A surface that mixes charged side chains with aromatic and aliphatic ones poses a chemical problem: a binder has to cover the nonpolar patches without stranding the polar groups beside them. The potassium binding protein Kbp offers such a surface, spread over helices, strands and loops, and the binder here is an antibody Fv. All structures and effects described come from computation, not from experiment.

Target sequence: MGLFDFVKDAGEKILDAFAGNAHAQGTAIEDSLKKQGIPGADKVKVEVNGDKAVVTGEGLTQEEKEKILVAAGNIKGISSVDDKVVTDAPAANESDYYTVKSGDTLSAISKSVYGDANQYNKIFEANKPMLSHPDKIYPGQKLRIPQ

Starting antibody: VH: EVQLVESGGGLIQPGGSLRLSCVVSGFTISNYGMSWIRQAPGKGLEWVSVISVSGSTYYADSVKGRFTISRDSSQNTLYLQMNSLRAEDTAVYYCARLFGSKGAWGQGTLVTVSS VL: DIQMTQSPSPLSASVGDRVTITCQASQDILGFLNWYQQKPGKAPKLLIHDADVLQAGVPSRFSGSGSGTDFTFTISSLQPEDIATYYCQQRFDYPATFGGGTKVEIK

Computed backbone of the complex, before any changes:
Amino acid sequence: MGLFDFVKDAGEKILDAFAGNAHAQGTAIEDSLKKQGIPGADKVKVEVNGDKAVVTGEGLTQEEKEKILVAAGNIKGISSVDDKVVTDAPAANESDYYTVKSGDTLSAISKSVYGDANQYNKIFEANKPMLSHPDKIYPGQKLRIPQ
Amino acid sequence: EVQLVESGGGLIQPGGSLRLSCVVSGFTISNYGMSWIRQAPGKGLEWVSVISVSGSTYYADSVKGRFTISRDSSQNTLYLQMNSLRAEDTAVYYCARLFGSKGAWGQGTLVTVSS
Amino acid sequence: DIQMTQSPSPLSASVGDRVTITCQASQDILGFLNWYQQKPGKAPKLLIHDADVLQAGVPSRFSGSGSGTDFTFTISSLQPEDIATYYCQQRFDYPATFGGGTKVEIK
């Protein structure tokens, strides 16, 4: 598939405890995905190479893949994600993506991406469970913007 | 592939009416705010109207009360009904999705209002 | 309405020059700003969205920066094919207003 860019210094701080141990960092990301409840997390493997996460897996839907890649890339220390996930069917209804800036709310983002602030719940649902609440976004976080 | 194709432009006398159409493929127009933008000869881009996802409509002061934006979701088509046309309405009219990272424009349709 | 003030207009430069165009919003629009290129007889083409994100297929000599009210568009090394009019446009609120445009010409 392709490579996604992420803001390296933003996100959940789990990799520092495993600095210098790429295998342990990959496992930490996998464990975080499972702990968050990301659908399909049990079907993927994550390898960390420096600040790059390589995600492999098969038997996922397009939505499951997108949620996994975004959740993995939003972990602090990751600047890119290499998508090697094989989906069950050809990609359809691929999401857009948006990187949160200082001062953003989901309502403001919704107004910008759809032209309607009231579509913010659509964004929240597309990034759940990585987002636990519509108000819990932060600068540098990458979000799925569904069609 | 995203495509927006405008039609319905032409030459009309002041006070006349025209209806512009924009047939869209590659995305569902009811999922996004959809806009009409115009450009008079030798001038910059001017927004004309937008219809939001919820169906709320907004107009430039210069066209308010004369123009009506609407959409037909079953045909994936955006419309602009233009009434009481004036010489200053002469422009190329673009159909556009201005929101989102995949914003797209049609090639435009020329409206000339001349006595 | 949010007023977008764009400068300079027009702009004349030589091939290879660094070109800078600025856009100022009348209120805080966060990072919700697009840059378009328009060539004569053509529809505008989106180059940069969200102030600093380059569209796929757009040459890396184009860039954008800024947030809040002050935004900058840069061509690092002007090429002959870059002759066009450039517009900023805010996506923060209805109506999604445009700057007045900057016509870039080769000296």

Residues are numbered sequentially along each chain, not by an antibody convention. Each trial alters the parent sequence, the best design up to that point, and is compared with it.

The first trial combines heavy-chain F99S+G100L with light-chain F32W, and predicted binding is far weaker. In the parent, heavy-chain F99 lies against Kbp S112, Y114 and G115, while light-chain F32 nestles among Kbp Y98, A108, I109 and S112. The variant has no reliable placement on the target. Losing one ring and enlarging another could both matter, but the swaps cannot be separated.

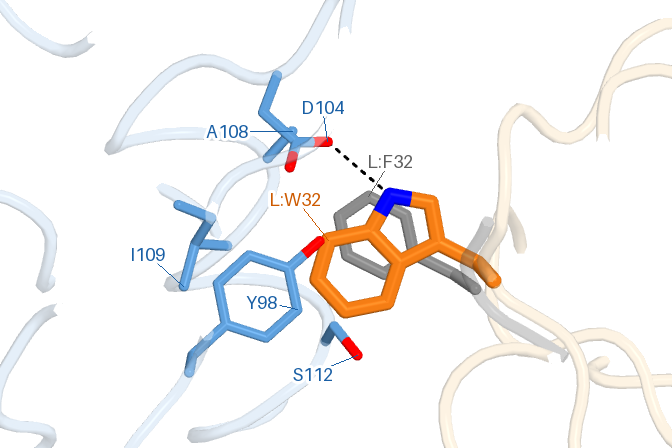
Light-chain F32W near Kbp Y98, A108, I109 and S112, with the old side chain gray, the new one orange and target residues blue. Throughout, dashed lines are the polar contacts of just the one model drawn; only those that persist from model to model count as bonds in the text.

With heavy-chain F99Q+G100L, computed binding goes up. G100, in CDR-H3, made backbone hydrogen bonds to Kbp S112 and V113; leucine instead packs against D96, Y98, V113 and I145. Q99 only grazes the target. The antibody shifts: heavy-chain S52 gains a hydrogen bond to Kbp D116, and V53 replaces G33 as backbone partner to Kbp Y114. Leucine covering a largely nonpolar patch is a plausible source of the gain. Both swaps enter the parent sequence.

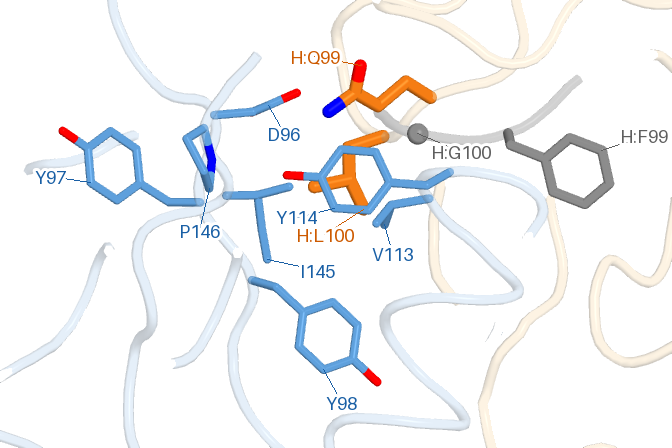
Heavy-chain F99Q+G100L beside Kbp D96, Y98, V113, Y114 and I145.

Light-chain F32Y+F92L underperforms in silico. The tyrosine hydroxyl reaches Kbp D104, but the ring no longer packs against Y98 or I109. Position 92 brushes Kbp K111 with either side chain. The new hydrogen bond may be poor payment for the lost nonpolar contact.

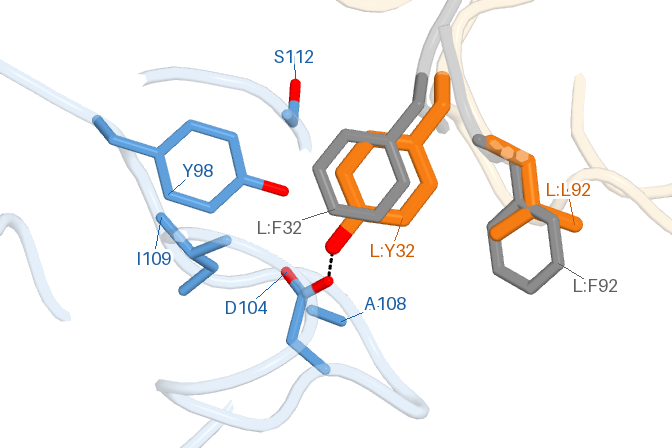
Light-chain F32Y+F92L, with Kbp Y98, D104, A108, I109 and S112.

The single swap light-chain R91F is expected to hurt badly. This CDR-L3 arginine donates a hydrogen bond to the backbone of Kbp S112, which phenylalanine cannot do. No dependable complex emerges, suggesting that the position needs a polar donor.

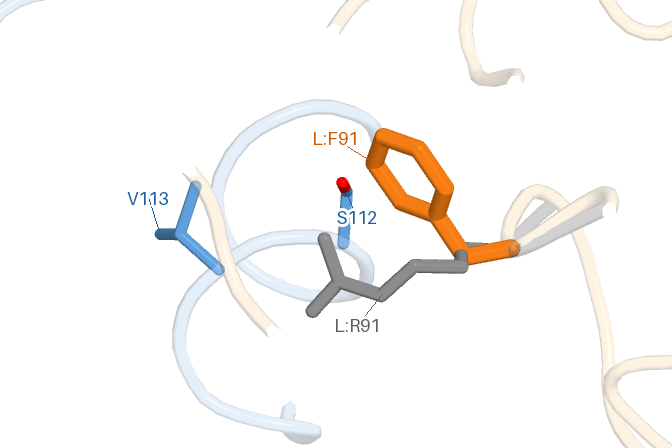
Light-chain R91F next to Kbp S112 and V113.

Heavy-chain S56D+L98V+L100E comes out far behind in the prediction. S56 and L98 had only marginal contact with Kbp D116 and V113, respectively, whereas L100 was well packed. The variant's binding mode is uncertain. Both new carboxylates would sit near target aspartates, D116 and D96, so repulsion is a reasonable suspect.

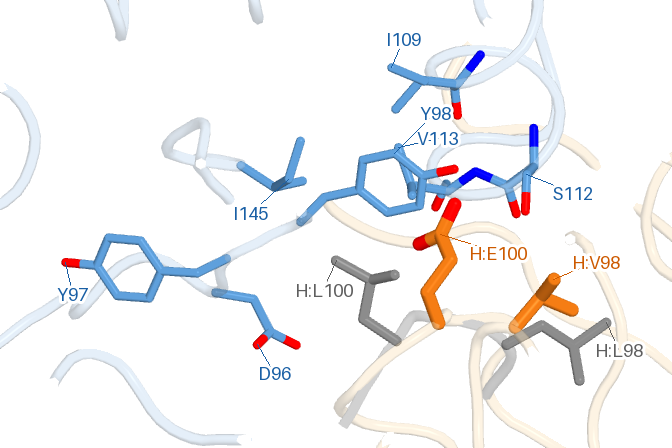
Heavy-chain L98V+L100E laid onto the parent's pose, near Kbp D96, Y98, V113 and I145.

Pairing heavy-chain Q99F with light-chain F92Y+A96S makes predicted binding stronger. The restored phenylalanine packs on Kbp V113, Y114 and I145, which glutamine merely skimmed. Light-chain Y92 still only brushes Kbp K111, and S96 has no steady contact. Light-chain R91 adds a hydrogen bond from its backbone to Kbp S112, while heavy-chain L100 leaves Kbp Y98. The ring is the likeliest contributor, though it is not tested alone. All three swaps are carried forward.

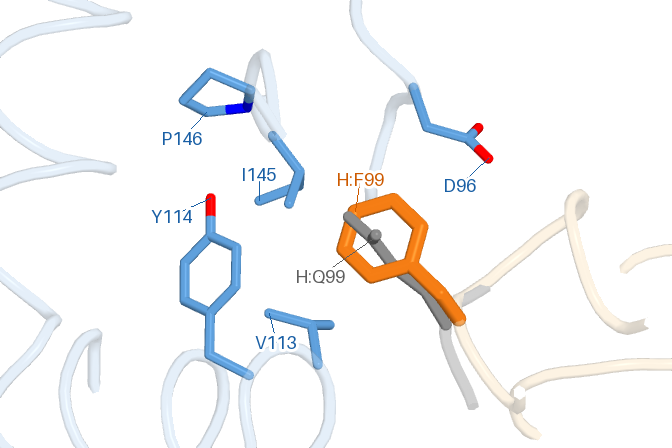
Heavy-chain Q99F among Kbp V113, Y114 and I145.

For heavy-chain L100G with light-chain Y94F, computed binding goes down sharply. Glycine gives up the packing on Kbp D96, V113 and I145, without recovering the backbone bonds it made in the starting design. Light-chain F94 actually sits closer against Kbp K111 and G115 than tyrosine did, so the missing leucine is the more probable cause.

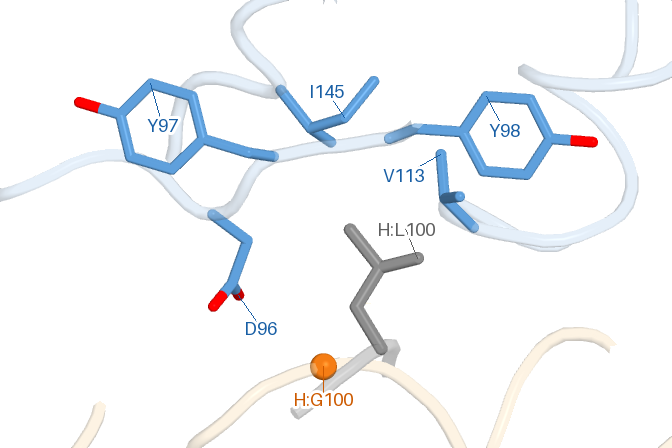
Heavy-chain L100G facing Kbp D96, V113 and I145.

Light-chain F32I, made alone, underperforms by a wide margin in silico. The CDR-L1 phenylalanine spanned Kbp Y98, A108, I109 and S112, and with isoleucine the antibody cannot be placed with confidence. Both residues are hydrophobic, so the reach and flat shape of the ring appear to matter.

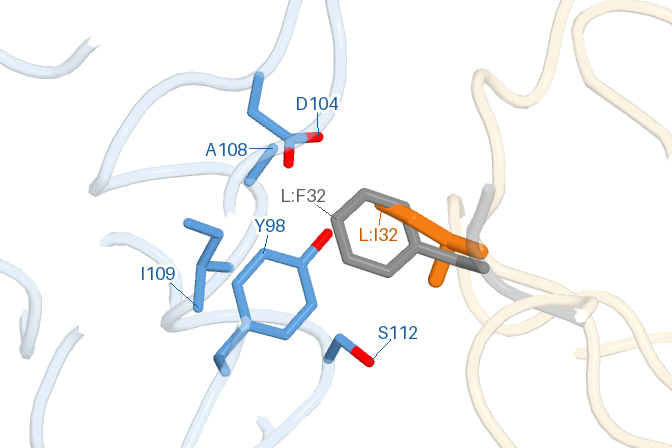
Light-chain F32I amid Kbp Y98, A108, I109 and S112.

Heavy-chain N31T+F99M together with light-chain D93L is expected to hurt. Methionine keeps Kbp Y114 and I145 but loses V113. Leucine cannot maintain the salt bridge from light-chain D93 to Kbp K111, and heavy-chain position 31 stays at the fringe near Kbp Q147. Thinner packing, the lost charge pair or both may be responsible.

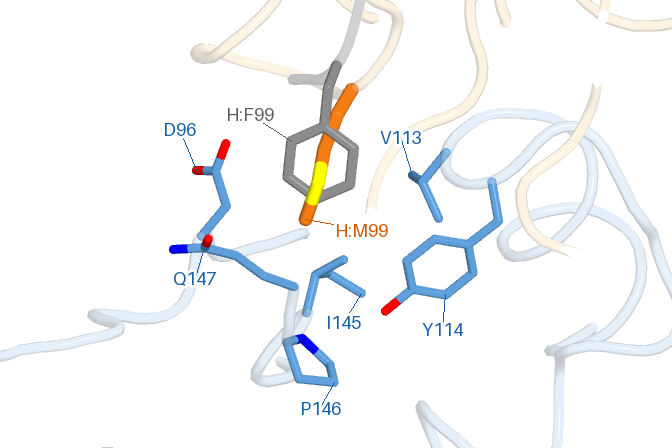
Heavy-chain F99M near Kbp V113, Y114 and I145.

Combining heavy-chain Y32V with light-chain D50M+Y92L leaves predicted binding about the same. Valine loses the tyrosine's hydrogen bond and packing with Kbp Q147, but heavy-chain F99 now touches that residue. Light-chain M50 rests on Kbp Y98 as aspartate did, and L92 remains peripheral. These positions may be tolerant, or gains and losses may cancel. The parent is retained.

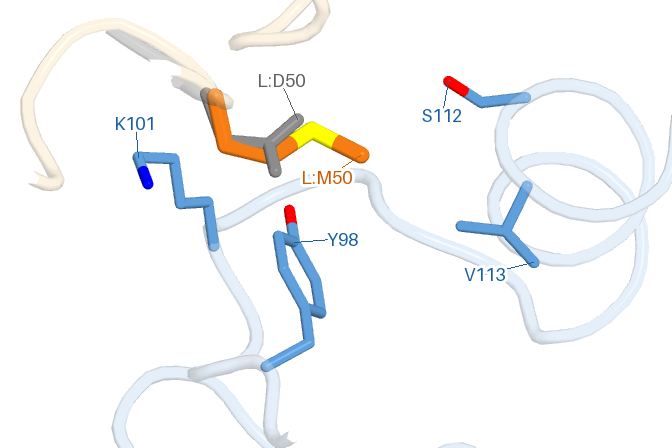
Light-chain D50M beside Kbp Y98 and K101.

With light-chain F32I+V53S, predicted binding is much weaker. V53 had no steady contact with the target, and the variant yields no trustworthy arrangement. Removing the ring at position 32 is enough to account for this, given its effect alone.

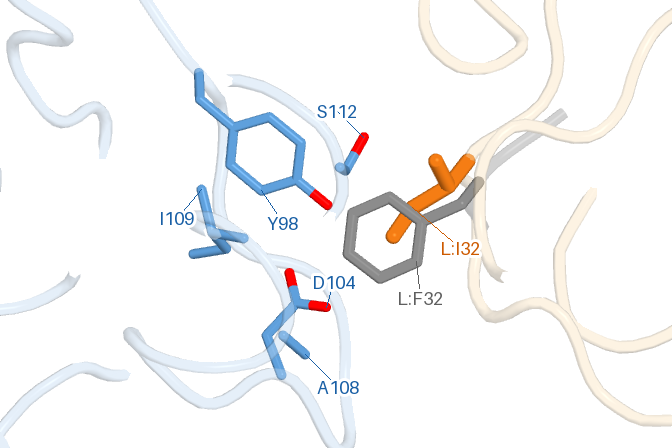
Light-chain F32I, with Kbp Y98, A108, I109 and S112 around it.

Heavy-chain Y58D plus light-chain G31S comes out behind in the prediction. Light-chain S31 gains packing on Kbp K101, but heavy-chain D58 loses the tyrosine's faint contact with Kbp G115. Heavy-chain S52 and S54 also lose their hydrogen bonds to Kbp D116. An added negative charge in CDR-H2 may unsettle that loop's hold on the aspartate.

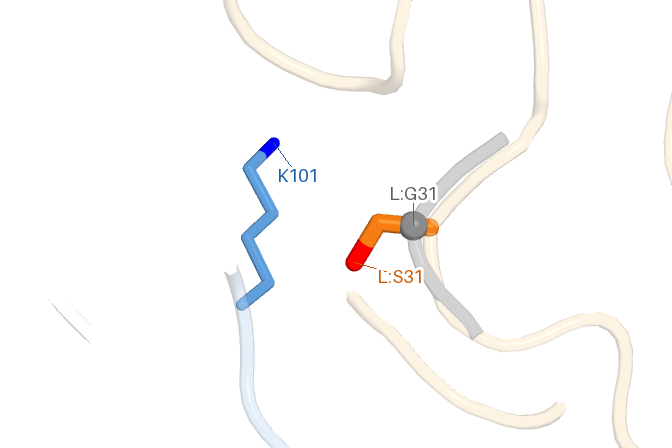
Light-chain G31S next to Kbp K101.

Heavy-chain G33L outperforms the parent in silico. This CDR-H1 glycine hardly reached Kbp Y114, whereas leucine packs on both Y114 and G115, and heavy-chain F99 extends its contact to Kbp Q147. The side chain seems to fill space left vacant in the shifted pose. The swap joins the parent sequence.

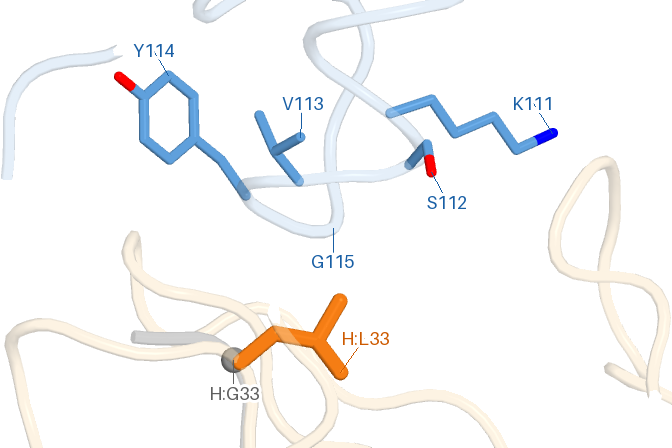
Heavy-chain G33L near Kbp Y114 and G115.

When heavy-chain F99R accompanies light-chain F32I, computed binding goes down steeply. Arginine forms a salt bridge with Kbp D96 and keeps V113, but abandons Y114, I145 and Q147. Isoleucine retains only Kbp S112. Since F32I is so damaging in the prediction by itself, the arginine's own effect is unclear; its salt bridge does not rescue the design.

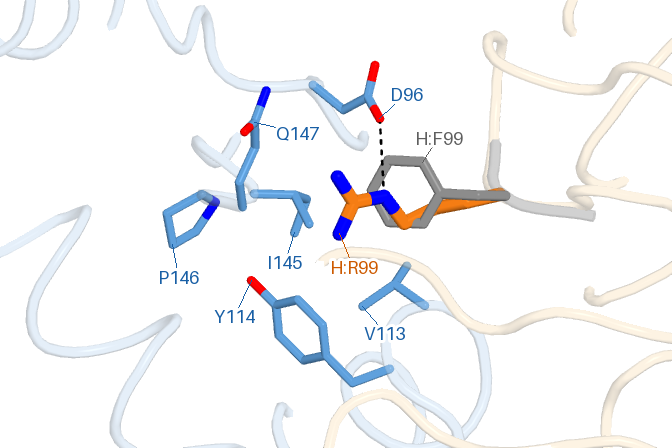
Heavy-chain F99R among Kbp D96, V113, Y114, I145 and Q147.

Heavy-chain L98Q leaves computed binding essentially unchanged. Leucine had no steady target contact and glutamine just grazes Kbp V113, while heavy-chain L33 slips off Kbp G115. Position 98 seems to contribute little directly, and the swap is not kept.

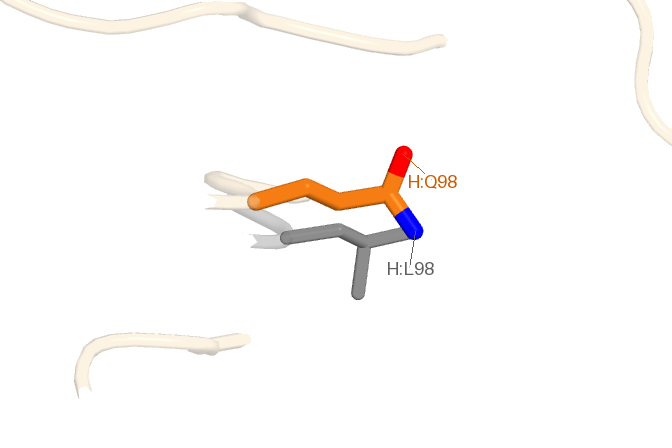
Heavy-chain L98Q, with no target residue close enough to be drawn.

Light-chain F32I, now alone in the parent carrying heavy-chain L33, comes out far behind in the prediction. Isoleucine touches Kbp S112 but loses Y98, A108 and I109. Better packing by the heavy chain evidently does not make up for the missing ring.

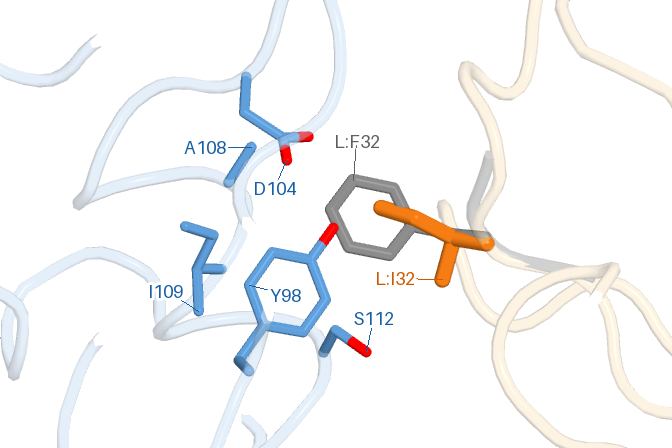
Light-chain F32I in the site formed by Kbp Y98, A108, I109 and S112.

The best design overall carries heavy-chain G33L+G100L and light-chain F92Y+A96S, with heavy-chain F99 back as it began. Its predicted binding is far stronger than that of the starting antibody, and its interface is modelled with confidence.

Final antibody: VH: EVQLVESGGGLIQPGGSLRLSCVVSGFTISNYLMSWIRQAPGKGLEWVSVISVSGSTYYADSVKGRFTISRDSSQNTLYLQMNSLRAEDTAVYYCARLFLSKGAWGQGTLVTVSS VL: DIQMTQSPSPLSASVGDRVTITCQASQDILGFLNWYQQKPGKAPKLLIHDADVLQAGVPSRFSGSGSGTDFTFTISSLQPEDIATYYCQQRYDYPSTFGGGTKVEIK

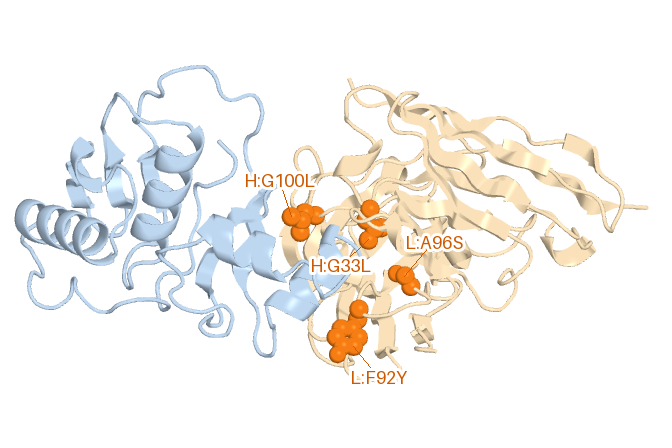
The whole final complex, with Kbp in pale blue, the antibody in pale orange and side chains that differ from the start as orange spheres.

On this face of Kbp, the predictions favor well-fitted nonpolar side chains bordered by specific polar partners. Light-chain position 32 wants phenylalanine against Kbp Y98, A108, I109 and S112. Heavy-chain F99 and L100 cover the patch around Kbp V113 and I145, and heavy-chain L33 adds packing on Kbp Y114 and G115.

Among the polar contacts, the clearest case is for light-chain R91, bonded to the backbone of Kbp S112. The favored design also keeps heavy-chain S52 and S54 on Kbp D116, along with salt bridges from heavy-chain K102 to Kbp D96 and from light-chain D52 and D93 to Kbp K101 and K111, although none is tested in isolation. Heavy-chain 98 and light-chain 92 appear more forgiving.

The predictions argue most firmly against isoleucine at light-chain 32 and phenylalanine at light-chain 91. From combined swaps, they also caution against other rings at light-chain 32, stripping the side chain from heavy-chain 100, and placing acidic residues near Kbp D96 or D116.